# Substitutions in a nanobody designed against TonB

The target is the energy transducer TonB from Mesorhizobium, possibly just one domain of it: MADEKRGTADGEDRSAQAASKGKRQKEAGTAAEDNYRGDVFRKLGSVNRTLPPSLQLAARNNAVVTFVIGRKGNINELRILETSGSAAFDQAALGIVRKAAPFPPIPPQAANANLEFETEIGPF

The starting nanobody is: EVQLVESGGGLVQAGESLRLSCAASGSTGSIDVMGWYRQPPGKQREGVAAIDSEGDPYYAESVKGRFAISKANAKNTVYLQMNSLRPEDTAVYYCKVMAGFGSYWGQGTQVTVSS

Structure prediction before any mutation:
Amino acid sequence: MADEKRGTADGEDRSAQAASKGKRQKEAGTAAEDNYRGDVFRKLGSVNRTLPPSLQLAARNNAVVTFVIGRKGNINELRILETSGSAAFDQAALGIVRKAAPFPPIPPQAANANLEFETEIGPF
Amino acid sequence: EVQLVESGGGLVQAGESLRLSCAASGSTGSIDVMGWYRQPPGKQREGVAAIDSEGDPYYAESVKGRFAISKANAKNTVYLQMNSLRPEDTAVYYCKVMAGFGSYWGQGTQVTVSS
């Protein structure tokens, strides 16, 4: 069972690149990216996050999952950033993110063609 | 909308037993899983036991054979029978309920096991 109260509703601002164009285009690209991050977290919140009770009991922490979404909404990278303390739980947490894929395409107005995200998954 | 009320904690000697109760009330809907977690002093929270909607119990390895989880569906209440208590079982025990409207935690009840 995943407790998502502490999910990152505002998205992770770990983007390695900022749009380099003029102030007006940068503001539009930032707004499009912020809206997109909201869409991603809504999609994550819509999938069945039920995990078997035995896995839930084995976790000592929430897992922190990091993933990168490419232009077409595909997952380019998916890994555990912070372990739950249970390898089995961590693998199931990765599976929850895979279940939400494919995500919506990144809008062309967004400054970055690959966007990095983090989410917490776990019983706490 | 869901309130959890834990009871049954206290101070006991090693080897004794306690029974914890947790009653869920409010807009619970269907209850999928009920369970217990604990946080020992200075340590992270850890899972103790859970019981699913079918009545199947699940336990952490450290408590298997000593603790028994059960429920009364008509009362939306989960119980934890804790036998052969050890000082390392000292913790704040938290009820957790997973229902159709979300996950809910109780406020915790202290269990202290002295040697």

Numbering is sequential along each chain, with no antibody scheme. All structures and outcomes here are computed, not measured.

The nanobody starts against a target helix and a nearby loop. Its V33, A50 and Y58 cover the helix's P53, S54 and L57, while its Y37, R45, K96 and W105 meet loop residues P123 and F124. Binder Q44 and E46 reach target N61 and R60. Each round alters the parent, meaning the best design so far.

## Round 1: V to L at position 33, M to Q at position 98

Q: Would these substitutions be expected to raise or lower binding?

A: Raise it, most likely. In CDR1, L33 rests on target P53 as valine did, and its longer reach may improve the fit. In CDR3, Q98 grazes target Q56, where methionine had no steady contact. Either could be responsible, and both carry forward.

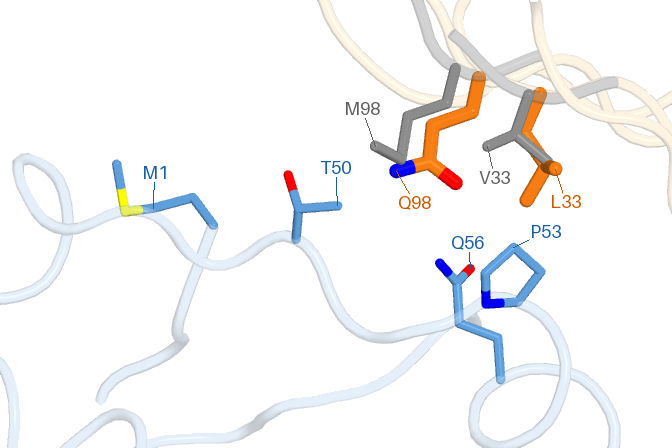
V to L at position 33 and M to Q at position 98 near target P53 and Q56, with old side chains gray, new ones orange and target residues blue. These views use one predicted model apiece and draw its polar contacts as dashes; the text counts only contacts that most of the models share.

## Round 2: Y to W at position 58, K to M at position 96

Q: Might this variant be expected to bind more poorly, or better?

A: Far poorer binding is expected, with no reliable pose. In the parent, CDR2's Y58 lies against target P53, and CDR3's K96 hydrogen-bonds to the backbone of target P123. Tryptophan may be too bulky, and methionine cannot donate that bond. The parent stays.

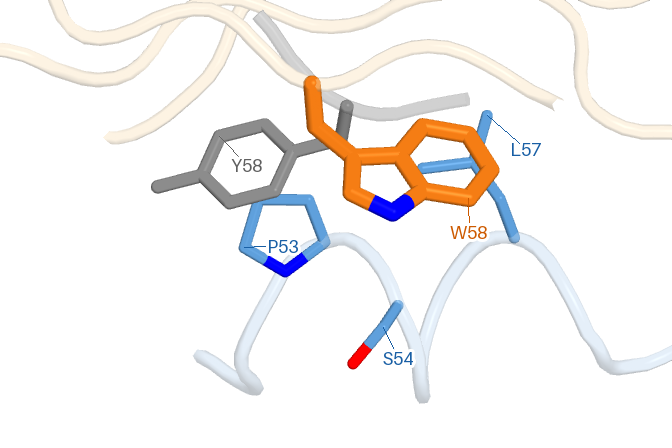
Y to W at position 58, with target P53, S54 and L57.

## Round 3: A to Y at position 50, Y to F at position 59

Q: What is the predicted net effect on binding?

A: Essentially none, so neither is kept. In CDR2, alanine touched only target L57; Y50 also reaches P53 and Q56, hydrogen-bonding to the latter. Binder position 59 skims L57 either way, and binder E46 stops packing against target R60. Extra contacts need not mean a better design.

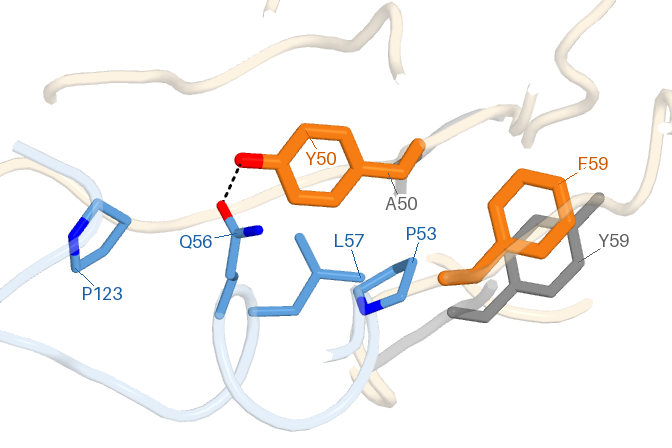
A to Y at position 50 and Y to F at position 59, with target P53, Q56 and L57.

## Round 4: L to A at position 33, Y to L at position 58

Q: How should this variant rank against the parent in predicted binding?

A: Far below, with no dependable pose. Both original side chains lean on target P53. Shrinking them together plausibly strips too much nonpolar cover from the proline ring.

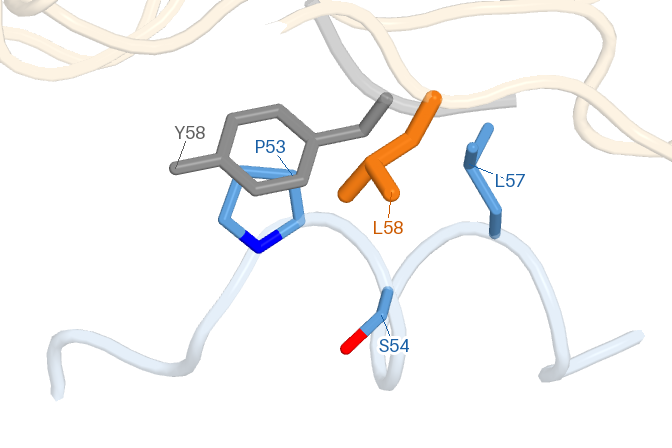
Y to L at position 58, with target P53, S54 and L57.

## Round 5: Y to S at position 58, Y to H at position 59

Q: Is binding expected to rise or fall with this pair?

A: Fall, most likely. Binder S58 still touches target P53, though serine offers much less surface than a ring, and H59 only brushes target L57, as before. Binder D32 gains a hydrogen bond to target T50 and binder A50 reaches P53, but binder E46 leaves target R60.

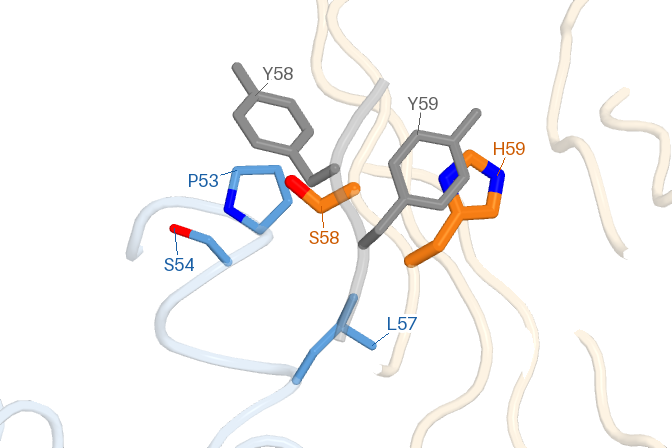
Y to S at position 58 and Y to H at position 59, with target P53, S54 and L57.

## Round 6: L to I at position 33, Q to R at position 98

Q: Should this variant be expected to bind any differently?

A: Yes, much more poorly. The pose moves, and neither new residue holds a steady contact, whereas the old ones met target P53 and Q56. Isoleucine branches closer to the backbone than leucine, and arginine adds length and charge; either could disturb the fit.

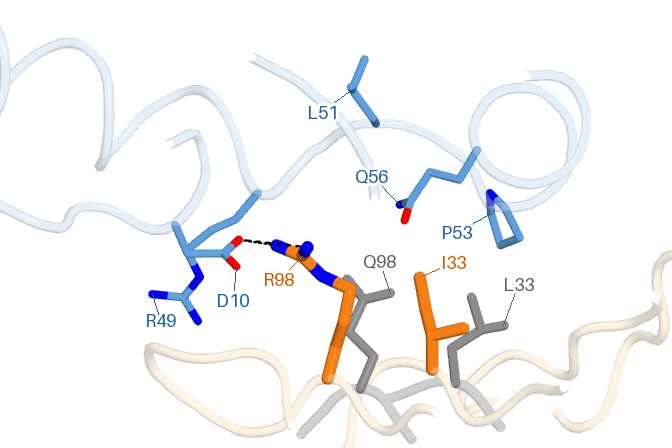
L to I at position 33 and Q to R at position 98, with target R49, P53 and Q56.

## Round 7: S to E at position 53, F to L at position 101

Q: What net effect on binding is predicted here?

A: A gain, and both carry forward. Neither old residue had a steady contact. Now CDR2's E53 forms a salt bridge with target R49, and CDR3's L101 nestles against target L44, G45 and N48, a helical patch that seems to suit an aliphatic side chain.

Binder D32 also pairs with R49, and the backbone of binder G100 hydrogen-bonds to N48. Framework residues Q44, R45 and E46 give up their contacts, so the grip moves toward the CDRs.

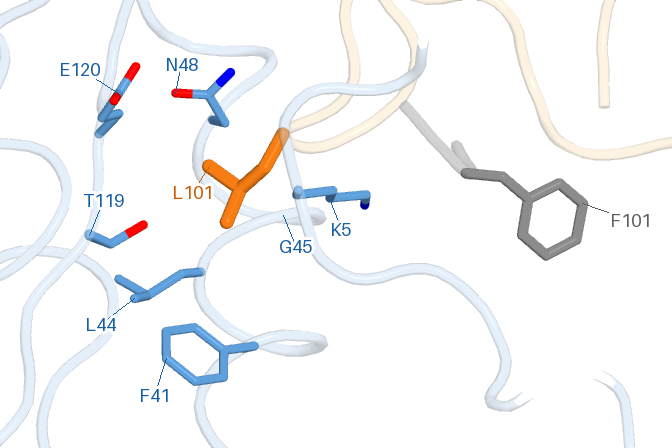
F to L at position 101, with target L44, G45 and N48.

## Round 8: D to P at position 32, Y to L at position 59

Q: Where should this variant rank against the parent?

A: Above it in predicted binding, so it becomes the parent. P32 loses aspartate's salt bridge but still presses against target R49, and L59 remains at the fringe of target L57. Binder Q98 gains hydrogen bonds to target Q56 and the backbone of N48. Proline may stiffen CDR1 helpfully, though its effect is not isolated.

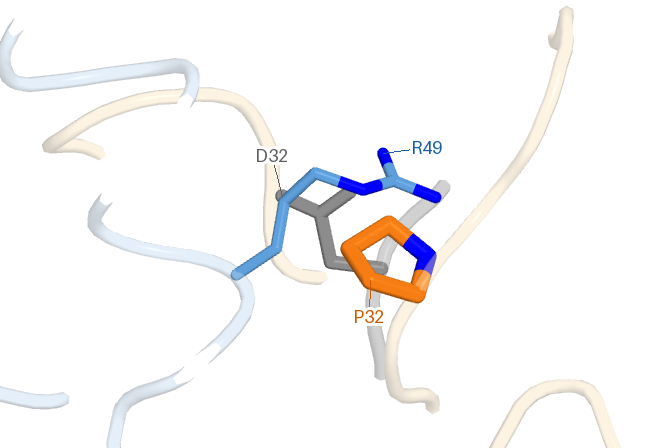
D to P at position 32, with target R49.

## Round 9: A to G at position 50, L to Q at position 101

Q: Would these substitutions be expected to raise or lower binding?

A: Lower it sharply, most likely. Without alanine's methyl group, binder G50 hardly reaches target L57. Polar Q101 leaves leucine's patch for target S46 and V47, hydrogen-bonding to the S46 backbone. The nanobody shifts, and its S30 and P32 lose target R49. The new contacts apparently cannot replace the nonpolar packing.

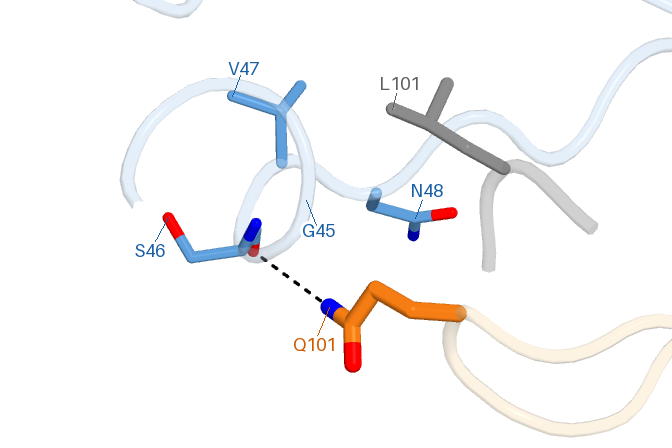
L to Q at position 101, with target G45, S46, V47 and N48.

## Round 10: P to D at position 32, L to I at position 33

Q: Might this variant be expected to bind more poorly than the parent?

A: Yes, far poorer binding is expected. Binder D32 restores its salt bridge to target R49, and I33 still meets target P53. However, binder S30 loses its hydrogen bond to R49, and binder Q98 loses its bonds to target N48 and Q56. Loop shape may matter more here than another charge pair.

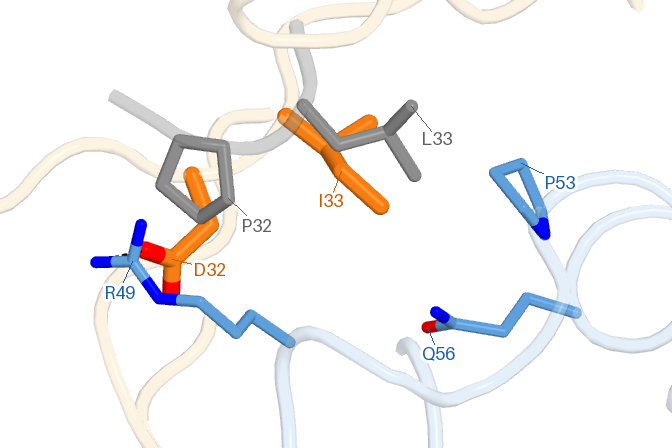
P to D at position 32 and L to I at position 33, with target R49, P53 and Q56.

## Round 11: L to I at position 33, Y to F at position 58

Q: What is the predicted net effect of this pair?

A: A large loss. Both residues keep target P53, with I33 adding target T50 and F58 adding S54. Yet binder S30 and P32 part from target R49, and binder Y37 from L57. Every variant with I33 has fared badly, which casts suspicion on it, although the missing tyrosine hydroxyl could also matter.

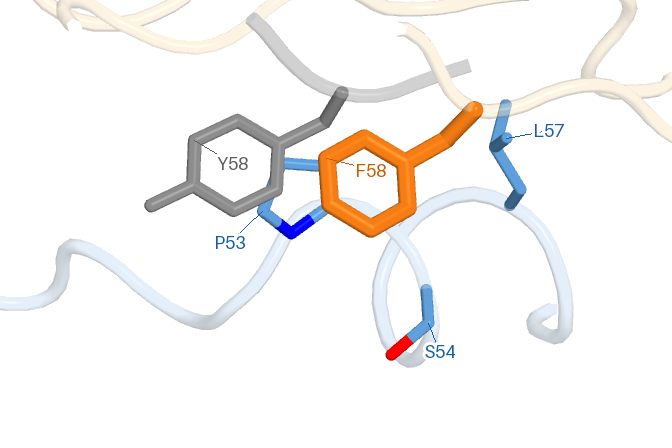
Y to F at position 58, with target P53, S54 and L57.

## Round 12: Y to Q at position 58, G to T at position 100

Q: How should this variant rank in predicted binding?

A: Far below the parent, with no convincing pose. Glutamine removes the ring lying on target P53. Threonine may restrict the CDR3 backbone where glycine hydrogen-bonds to target N48.

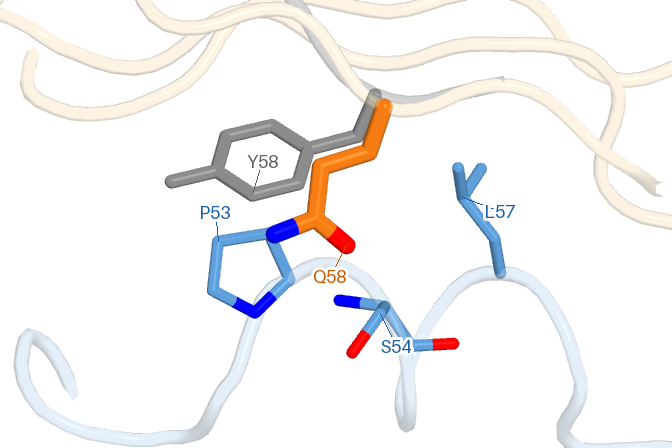
Y to Q at position 58, with target P53, S54 and L57.

## Round 13: E to S at position 53, L to Y at position 59

Q: Is restoring these starting residues expected to raise or lower binding?

A: Lower it, most likely. Serine cannot keep glutamate's salt bridge with target R49, while Y59 grazes target L57 just as leucine does. Binder S30 and Q98 also lose their hydrogen bonds. The missing charge is the simplest explanation, though not a proven one.

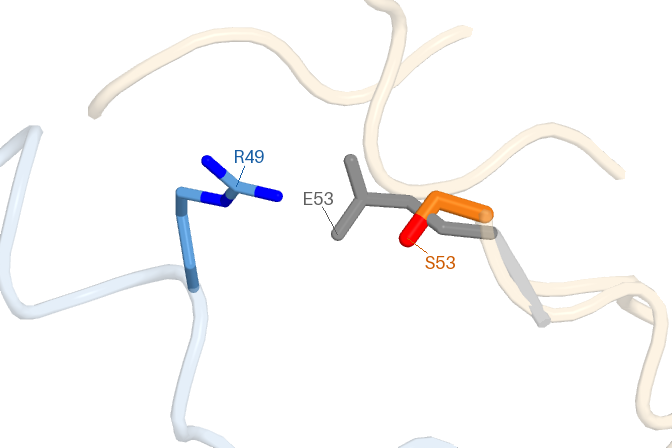
E to S at position 53, with target R49.

## Round 14: Y to W at position 58, S to A at position 103

Q: Might this variant be expected to bind better, or more poorly?

A: Much more poorly, and no trustworthy pose emerges. Alanine lacks the hydroxyl with which CDR3's S103 can bond to the backbone of target P123. Tryptophan again replaces the tyrosine on target P53 and may fit badly there.

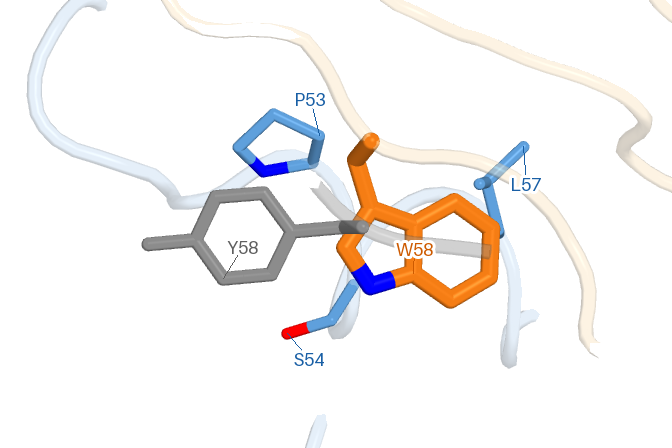
Y to W at position 58, with target P53, S54 and L57.

## Round 15: A to V at position 50, Y to T at position 58

Q: What net change in binding is predicted?

A: A loss. Binder V50 adds target P53 to its contact with L57, while T58 slips from P53 onto S54 and L57. Binder S30, Y37 and K96 lose contacts with target R49, L57 and P123, respectively. Valine seems unable to make up for the missing ring.

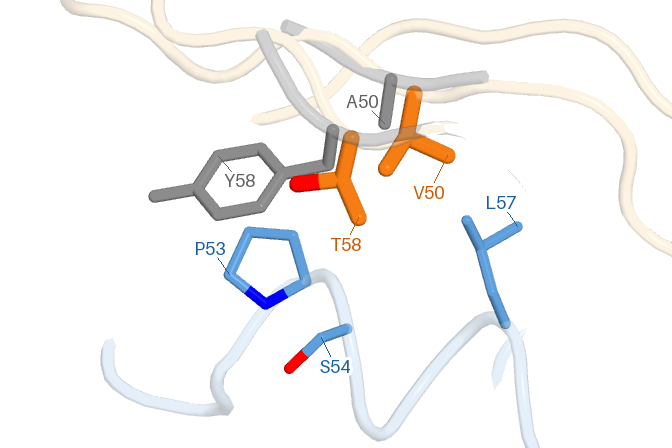
A to V at position 50 and Y to T at position 58, with target P53, S54 and L57.

## Round 16: Q to N at position 98, S to W at position 103

Q: Where should this variant stand against the parent?

A: Far below in predicted binding. The shorter N98 loses glutamine's bonds to target N48 and Q56. Bulky W103 trades the bond to target P123 for contact with target G7. The nanobody is displaced, and its S30 and P32 leave target R49.

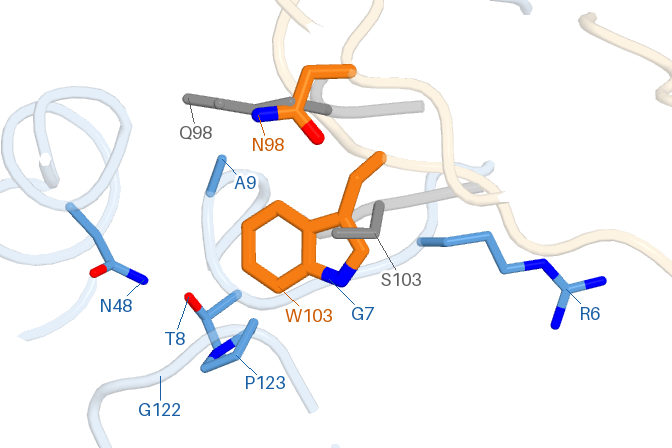
Q to N at position 98 and S to W at position 103, with target G7, N48 and P123.

## What this target wants

The best design comes from round 8, carrying the substitutions of rounds 1, 7 and 8. It has a confidently modelled interface and is predicted to bind far better than the start.

Its sequence is: EVQLVESGGGLVQAGESLRLSCAASGSTGSIPLMGWYRQPPGKQREGVAAIDEEGDPYLAESVKGRFAISKANAKNTVYLQMNSLRPEDTAVYYCKVQAGLGSYWGQGTQVTVSS

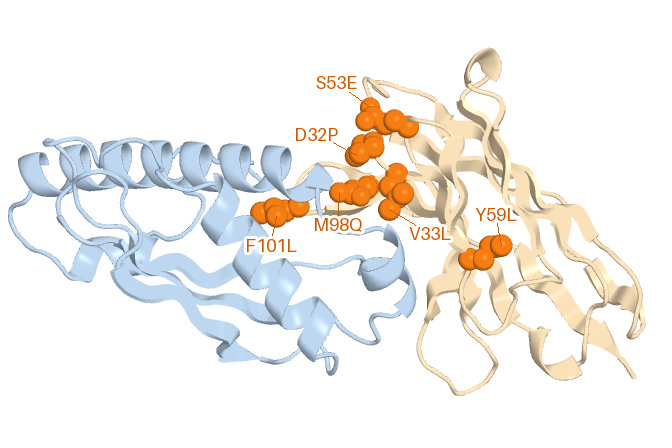
The final complex, target pale blue and binder pale orange, with side chains that differ from the start as orange spheres.

The predictions favor nonpolar cover along the target's helices: binder L33 and Y58 on P53, A50 and Y37 on L57, and L101 on L44, G45 and N48. They favor surrounding target R49 with acidic E53, hydrogen-bonding S30 and rigid P32. Binder Q98 has the reach to bridge target N48 and Q56, and G100 offers N48 a backbone bond. At target P123 and F124, binder Y37, K96 and W105 supply packing and S103 a hydrogen bond. Binder position 59 stays peripheral.

The predictions argue against replacing binder Y58, putting isoleucine at 33, making 101 polar, removing the charge at 53, or disturbing CDR3's hydrogen bonds. Because every substitution comes with a partner, these preferences remain inferences.